# Nanobody design against general stress protein CsbD

The target is general stress protein CsbD from Chitinophagaceae.

Target sequence: MKKDLWKLDIEQLQTLYRDENKELENRLLSGSSWEDVSDLRHQIGELSTVIYKKLNASHFDHPAEKSRRNE

Starting nanobody, numbered sequentially along the chain: QVQLQESGGGLVQAGGSLRLSCAASGTIDDIYSMGWYRQAPGKEREFVATIPNLGITNYADSVKGRFTISRDNAKNTVYLQMNSLKPEDTAVYYCAVITISSRVSGKAGPYWGQGTQVTVSS

Predicted starting complex, target first:
């Protein structure tokens, strides 16, 4: 069952990424092909996209960036 | 086609530090992740740490807070900084690299290094 990844916070997303990426890496290191892990690869890709977009938004909203004193 | 060269192992006293390096060379496609695994005598190889392209690192519970994985993408090199070493960390440490490739001339990973010995004396 797919979760709405956009509702998760960054720590939850990174935890999910670590767990799923570890499983992907374990399967590949054990001899699975990229085709065998295609569903897992797709899920990790969606996670990566959401994490990237949230980190960029967080950086723009970071208190130091809002202050702009150093720029 | 991909060669892995590990370095930085050795003998160190408990509480000490070592830094491992693994440089990937040869015909290198896109690297998906780089990581470290270890095997003590009589035990199965175990996960230590990985760093994928996204940079979200993952560590075994036994090394969290003591070990730090990093990579230099320009050099295709992964590092493992090992601090507060314990005798239980004694093992051969293996570099692993996972590539993404469908090119005819190259194999999709994984690739394993030959290992570097880390010995932590009490």
């Amino acid at each position: 069952m797919k979760k709405d990844l956009w509702k998760l916070d960054i720590e939850q997303l990174q935890t999910l990424y670590r767990d799923e990426n570890k499983e992907l890496e374990n399967r590949l290191l054990s001899g699975s092909s990229w085709e065998d892990v295609s569903d897992l690869r797709h899920q990790i890709g969606e996670l990566s996209t959401v994490i990237y977009k949230k980190l960029n938004a967080s950086h723009f909203d970071h208190p130091a960036e809002k202050s702009r004193r150093n720029e | 086609q991909v060669q892995l060269q590990e370095s930085g192992g050795g003998l160190v006293q408990a509480g000490g530090s070592l830094r491992l390096s693994c440089a990937a060379s040869g015909t290198i496609d896109d690297i998906y992740s780089m990581g470290w695994y270890r095997q003590a005598p009589g035990k199965e190889r175990e996960f230590v740490a990985t760093i994928p392209n996204l940079g979200i690192t993952n560590y075994a519970d036994s090394v969290k807070g003591r070990f730090t994985i990093s990579r230099d993408n320009a050099k295709n090199t992964v590092y493992l900084q090992m601090n507060s070493l314990k005798p239980e960390d004694t093992a051969v440490y293996y570099c692993a690299v996972i590539t993404i490739s469908s090119r005819v001339s190259g194999k999709a990973g994984p690739y394993w290094g030959q290992g570097t010995q880390v010995t932590v004396s009490s």

None of these binders has been made or assayed, and every structure and binding effect is a computed prediction.

## Trial 1: N58D

Binder Asn58, in CDR2, lies against target Arg18 and hydrogen-bonds to its backbone. Replacing it with aspartate is predicted to be advantageous, and the variant becomes the incumbent, the best design so far. Asp58 gives up the hydrogen bond but stays against Arg18 and forms a salt bridge with target Lys22. A negative charge probably suits this basic patch.

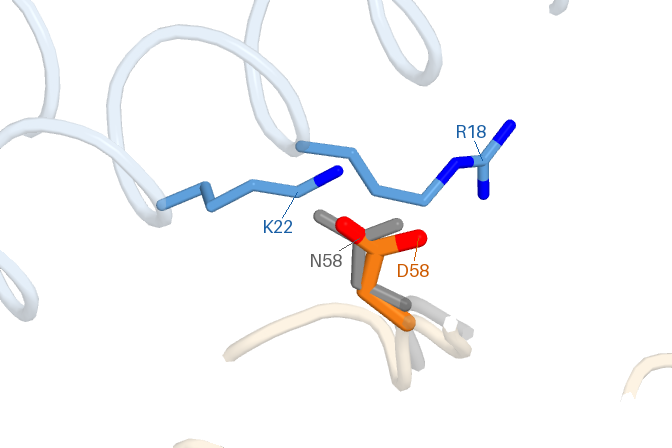
N58D beside target Arg18 and Lys22, with the old side chain in gray, the new one in orange and target residues in blue. Throughout, dashed lines are the polar contacts of just the one model drawn; the text counts only contacts that most of the models share.

## Trial 2: K107S

Binder Lys107, in CDR3, has no lasting contact with the target. With serine in its place, computed binding is essentially unchanged, and the incumbent stays. Ser107 makes no steady contact either, so the lysine's length and charge appear to matter little.

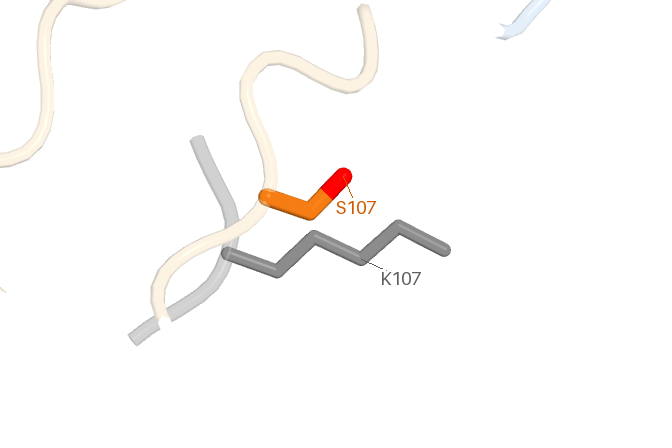
K107S, with no target residue near enough to draw.

## Trial 3: S33T/P52R/G55A

Binder Ser33, in CDR1, hydrogen-bonds to target Glu25. In CDR2, Pro52 rests against target Tyr17 and Asn21, while Gly55 has no steady contact. Together, the substitutions are predicted to be severely damaging and are dropped. The variant has no reliable modelled position on the target. A long, charged arginine may fit poorly in the proline's space, but any of the three changes could be responsible.

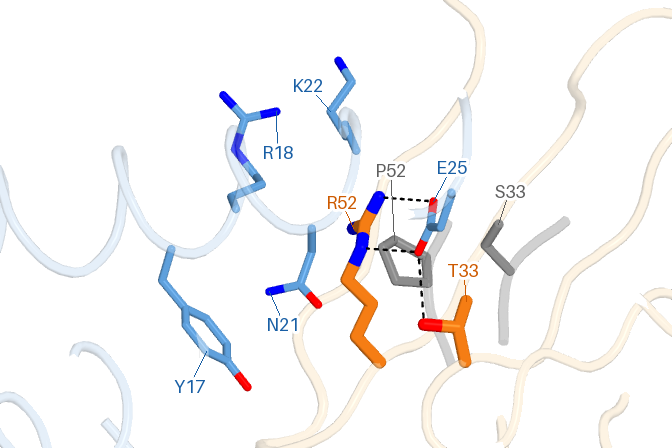
P52R and S33T with target Tyr17, Arg18, Asn21, Lys22 and Glu25.

## Trial 4: G55W

This trial puts tryptophan at binder Gly55, which makes no regular contact with the target. Computed binding goes down sharply, and the glycine stays. No dependable pose emerges, and the loss cannot be traced to a contact of Gly55. The CDR2 loop may need glycine's backbone freedom, or may lack room for a large ring.

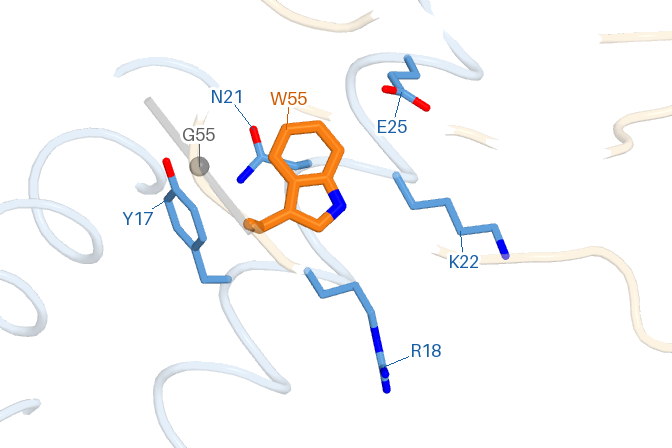
G55W with target Tyr17, Arg18, Asn21, Lys22 and Glu25.

## Trial 5: I98P

Binder Ile98, in CDR3, nestles against target Glu25, Leu28 and Leu29. Proline here is predicted to diminish binding greatly and is not kept. The variant cannot be placed on the target with confidence. Proline offers less reach toward the leucines and removes a backbone NH, which could also distort the base of CDR3.

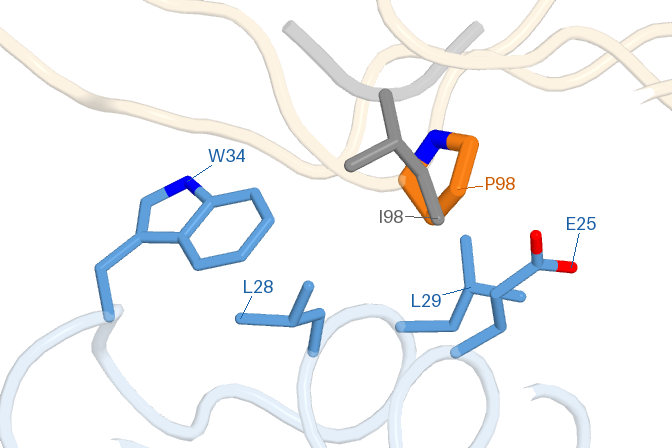
I98P laid onto the earlier design's pose, with target Glu25, Leu28, Leu29 and Trp34.

## Trial 6: L54I

Binder Leu54, in CDR2, only grazes target Tyr17 in the incumbent. With isoleucine, the modelled interface improves, and this variant takes over as the incumbent. Ile54 sits properly against Tyr17. The two side chains are the same size and both nonpolar, so the gain likely comes from shape, with branching nearer the backbone giving a closer fit to the ring.

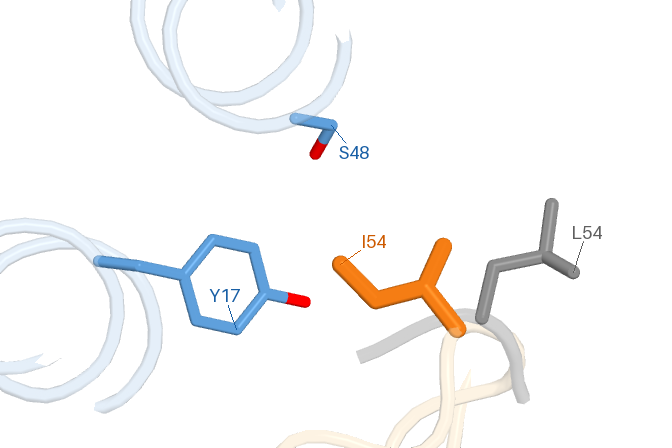
L54I with target Tyr17 and Ser48.

## Trial 7: Y32F/I100V/P110V

Binder Tyr32, in CDR1, hydrogen-bonds to target Asn21 and lies against Asn21, Leu24 and Trp34. In CDR3, Ile100 touches target Trp34 and Pro110 touches target Leu29. The modelled interface deteriorates with these three substitutions, so the incumbent stands.

Phe32 retains only Leu24. Val100 still meets Trp34, and Val110 reaches Leu28 as well as Leu29, but the backbone hydrogen bond from binder Thr99 to Trp34 disappears. The lost hydrogen bonds may outweigh the added nonpolar contact.

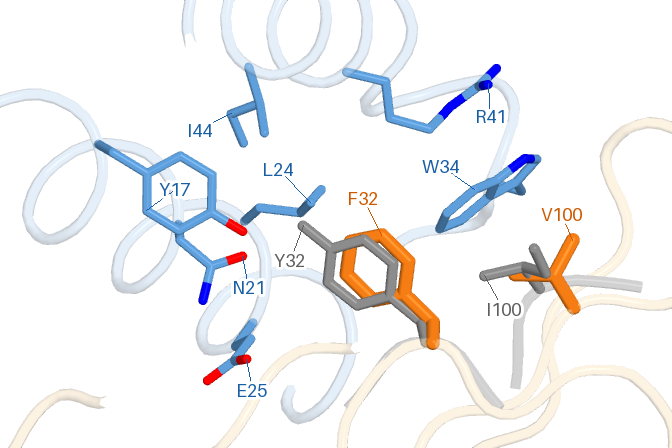
Y32F and I100V with target Tyr17, Asn21, Leu24, Glu25, Trp34, Arg41 and Ile44.

## Trial 8: Y32F

Here Y32F is made alone, removing just the hydroxyl from the binder residue that touches target Asn21, Leu24 and Trp34. The substitution is predicted to be highly damaging and is discarded. No trustworthy pose remains, which suggests that the hydrogen bond to Asn21 helps anchor the binder. Why the same substitution costs less in trial 7 is unclear.

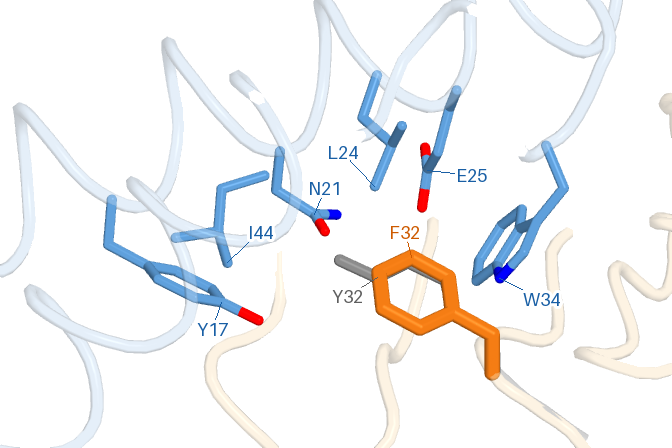
Y32F with target Tyr17, Asn21, Leu24, Glu25, Trp34 and Ile44.

## Trial 9: I100K

Binder Ile100 leans on target Trp34. Lysine is predicted to be tolerated but brings no clear gain, so the incumbent keeps isoleucine. Lys100 only brushes Trp34, implying that close packing from this position contributes little.

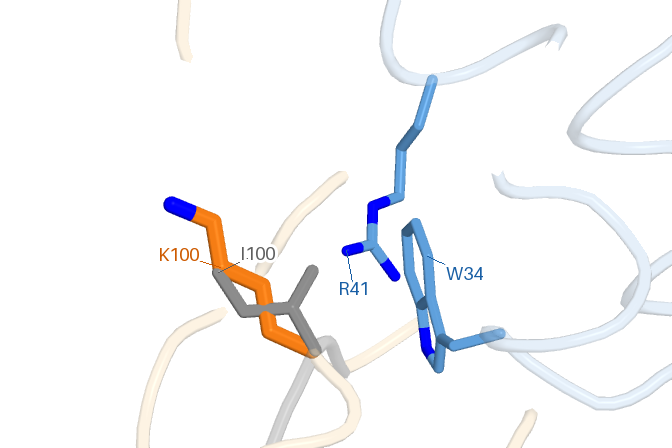
I100K with target Trp34 and Arg41.

## Trial 10: D58N/K107S/P110A

In the current model, binder Asp58 touches target Arg18 but no longer shows the salt bridge to Lys22. Binder Lys107 has no steady contact, and Pro110 lies against target Leu29. The three substitutions together are predicted to boost binding, and all pass into the new incumbent.

Asn58 recovers its hydrogen bond to the Arg18 backbone, Ser107 lightly touches Trp34, and Ala110 keeps Leu29. Elsewhere, binder Ser33 settles against Glu25 and Ala96 against Leu29, while Tyr32 and the Thr99 backbone lose their contacts with Trp34. The smaller residue at 110 may let the binder reseat around Leu29. K107S was neutral in an earlier design, but no single substitution can be credited here.

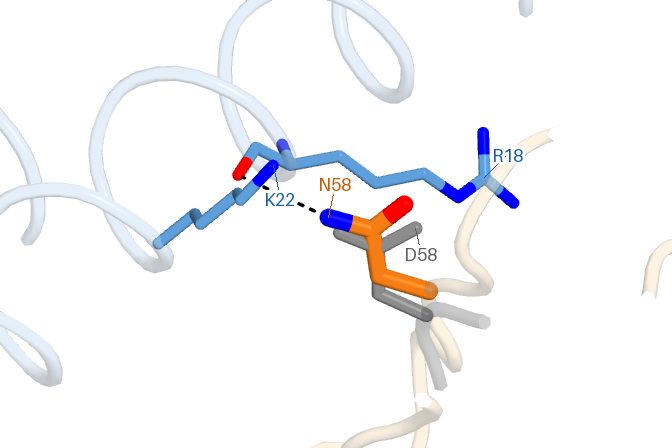
D58N with target Arg18 and Lys22.

## Trial 11: S102R

Arginine replaces binder Ser102, a CDR3 residue without a persistent target contact. Computed binding stays about level, and the substitution is not adopted. Arg102 finds no partner on the target, probably because this part of the loop faces solvent.

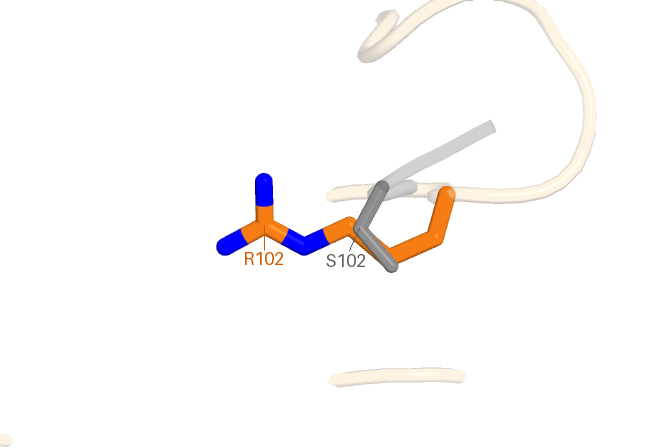
S102R, with no target residue within drawing range.

## Trial 12: I54F/I56R/I98L

Three binder isoleucines change. Ile54 touches target Tyr17; Ile56, also in CDR2, touches Tyr17, Arg18 and Ile51; and Ile98 touches Glu25, Leu28 and Leu29. Computed binding goes down steeply, and all three isoleucines are retained. The model finds no convincing placement. Arg56 would bring a positive charge next to target Arg18, and the other changes reshape nonpolar contacts, but their effects cannot be separated.

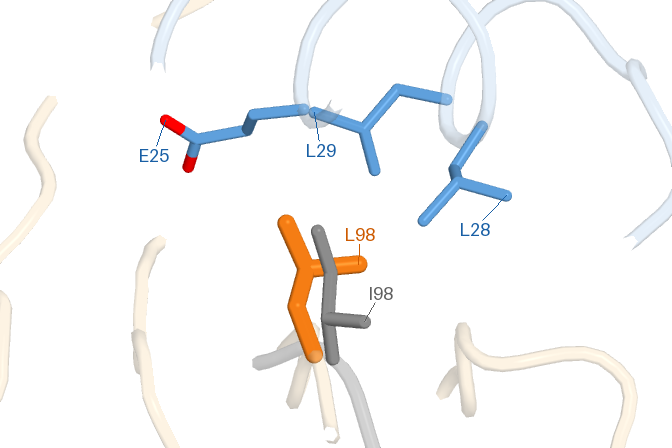
I98L with target Glu25, Leu28 and Leu29.

## Trial 13: V104R

Binder Val104, in CDR3, makes no sustained contact with the target. Arginine is predicted to be tolerated without benefit, leaving the incumbent in place. Arg104 also stays clear of the target, consistent with this stretch lying outside the interface.

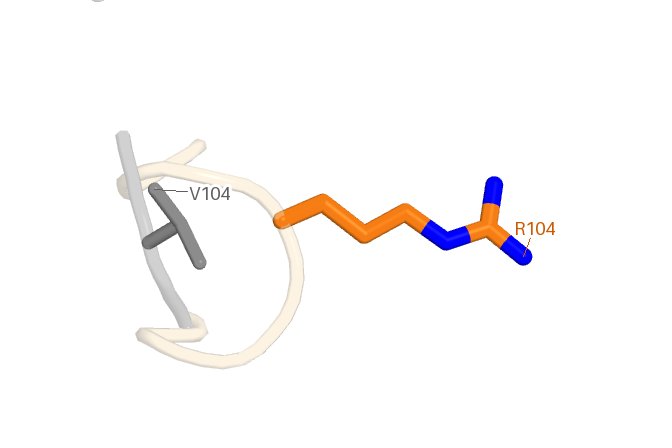
V104R with the old binder laid onto the new pose and no target residue close enough to draw.

## Trial 14: Y32K/T57D/A96F

Binder Tyr32 hydrogen-bonds to target Asn21 and touches Leu24. Thr57, in CDR2, bonds through its backbone to target Arg18, and Ala96, in CDR3, touches target Leu29. The combination is predicted to diminish binding and is set aside.

Lys32 trades Asn21 and Leu24 for Trp34. Asp57 keeps the backbone bond, and Phe96 reaches Glu25 as well as Leu29. Binder Ile54 gains a backbone hydrogen bond to Tyr17, but both it and Pro52 stop packing against that residue, and Ser33 loses its packing with Glu25. The binder seems to shift, with the new contacts failing to make up for the old.

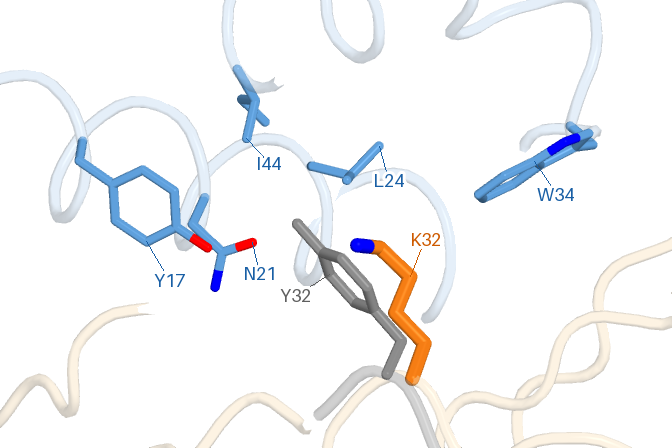
Y32K with target Tyr17, Asn21, Leu24, Trp34 and Ile44.

## Trial 15: I54P/I56G/S105N

Binder Ile54 and Ile56 both lie against target Tyr17, with Ile56 also meeting Arg18 and Ile51. Ser105, in CDR3, has no steady contact. With all three replaced, the modelled interface deteriorates badly, and the incumbent is unchanged. The variant's position is too uncertain to assign contacts. The CDR2 changes are the likelier cause, since they strip away nonpolar surface and alter the loop's flexibility.

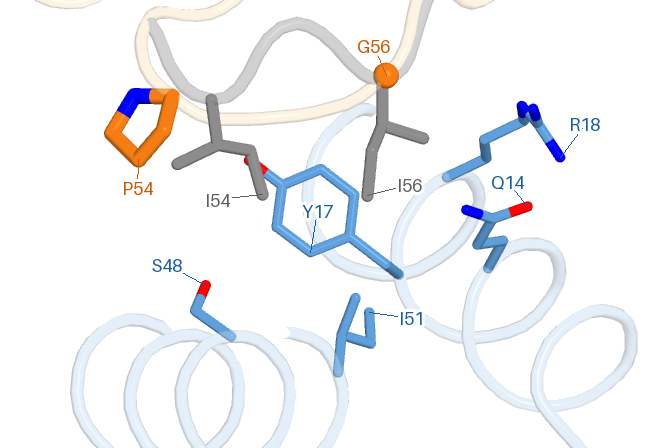
I56G and I54P laid onto the earlier design's pose, with target Gln14, Tyr17, Arg18, Ser48 and Ile51.

## Trial 16: I98F

Phenylalanine replaces binder Ile98, which contacts target Glu25, Leu28 and Leu29. This is predicted to be strongly damaging, and isoleucine stays. Phe98 touches the same residues and binder Ala110 gains Leu28, but binder Ser33, Ala96 and Ala108 lose their packing against Glu25, Leu29 and Trp34, respectively. The larger ring probably props the surfaces apart. Together with the proline result, this suggests a site that demands a particular shape.

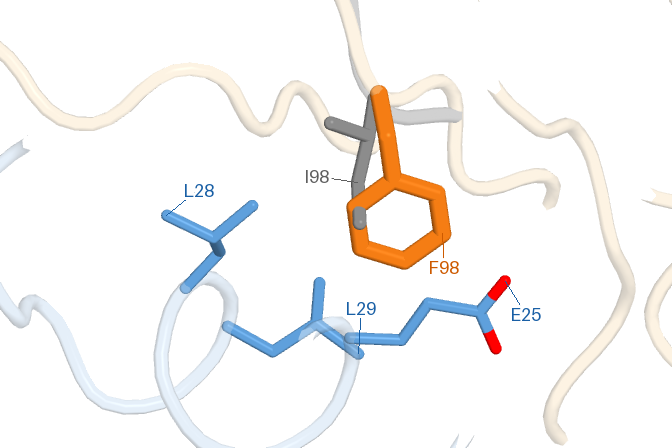
I98F with target Glu25, Leu28 and Leu29.

## Trial 17: Y32S

Binder Tyr32, which bonds to target Asn21 and rests against Leu24, becomes serine. Computed binding goes far down, so the tyrosine is kept. No credible pose is found. Serine has a hydroxyl but is probably too short to reach Asn21 or cover Leu24. Given the phenylalanine result, the position appears to need both ring and hydroxyl.

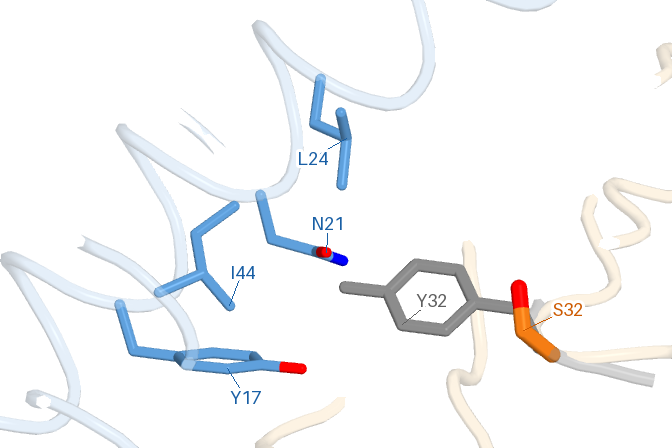
Y32S laid onto the earlier design's pose, with target Tyr17, Asn21, Leu24 and Ile44.

## Trial 18: I56Y

Binder Ile56 sits among target Tyr17, Arg18 and Ile51. Tyrosine is predicted to diminish binding drastically and is not carried forward. The variant has no well-defined place on the target, perhaps because the ring is too bulky for the space isoleucine fills.

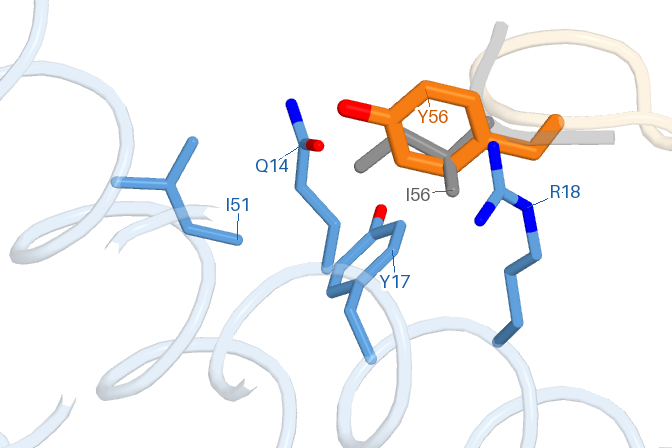
I56Y with target Gln14, Tyr17, Arg18 and Ile51.

## Final design

The best design is the incumbent from trial 10. It carries L54I/K107S/P110A, with position 58 back to asparagine. Its predicted binding is far better than that of the starting nanobody, though the modelled interface is only moderately certain.

Final sequence: QVQLQESGGGLVQAGGSLRLSCAASGTIDDIYSMGWYRQAPGKEREFVATIPNIGITNYADSVKGRFTISRDNAKNTVYLQMNSLKPEDTAVYYCAVITISSRVSGSAGAYWGQGTQVTVSS

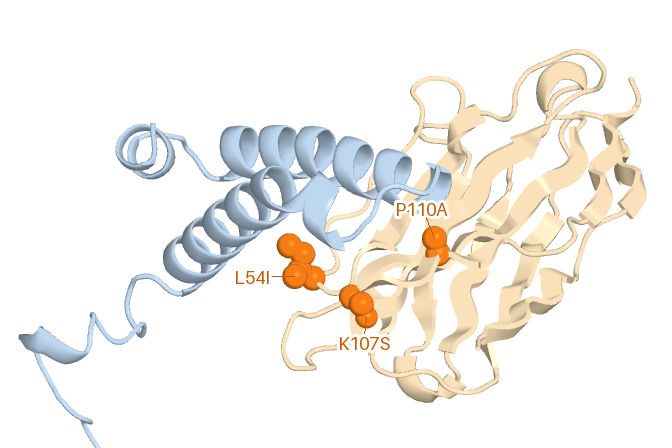
The final complex, with the target in pale blue, the binder in pale orange and side chains that differ from the start as orange spheres.

## What the target wants from a binder

The predictions favor closely fitting nonpolar side chains on two parts of the target's helical surface. Around target Tyr17, these are binder Pro52, Ile54 and Ile56. Around target Leu28 and Leu29, they are Ile98 and the small Ala96, Ala108 and Ala110, with framework Tyr37 and Trp112 also meeting Leu29.

Between these patches, the models favor tyrosine at binder position 32, bonding to target Asn21 and covering Leu24. Binder Ser33 and Thr50 supply hydroxyls to target Glu25, though neither is varied alone. Position 58 accepts asparagine or aspartate beside target Arg18, depending on the rest of the design.

The predictions argue against removing Tyr32's ring or hydroxyl, placing large aromatics at 55, 56 or 98, and putting proline at 98. Binder positions 100, 102, 104 and 107 tolerate the single substitutions tried, but none of these raises computed binding.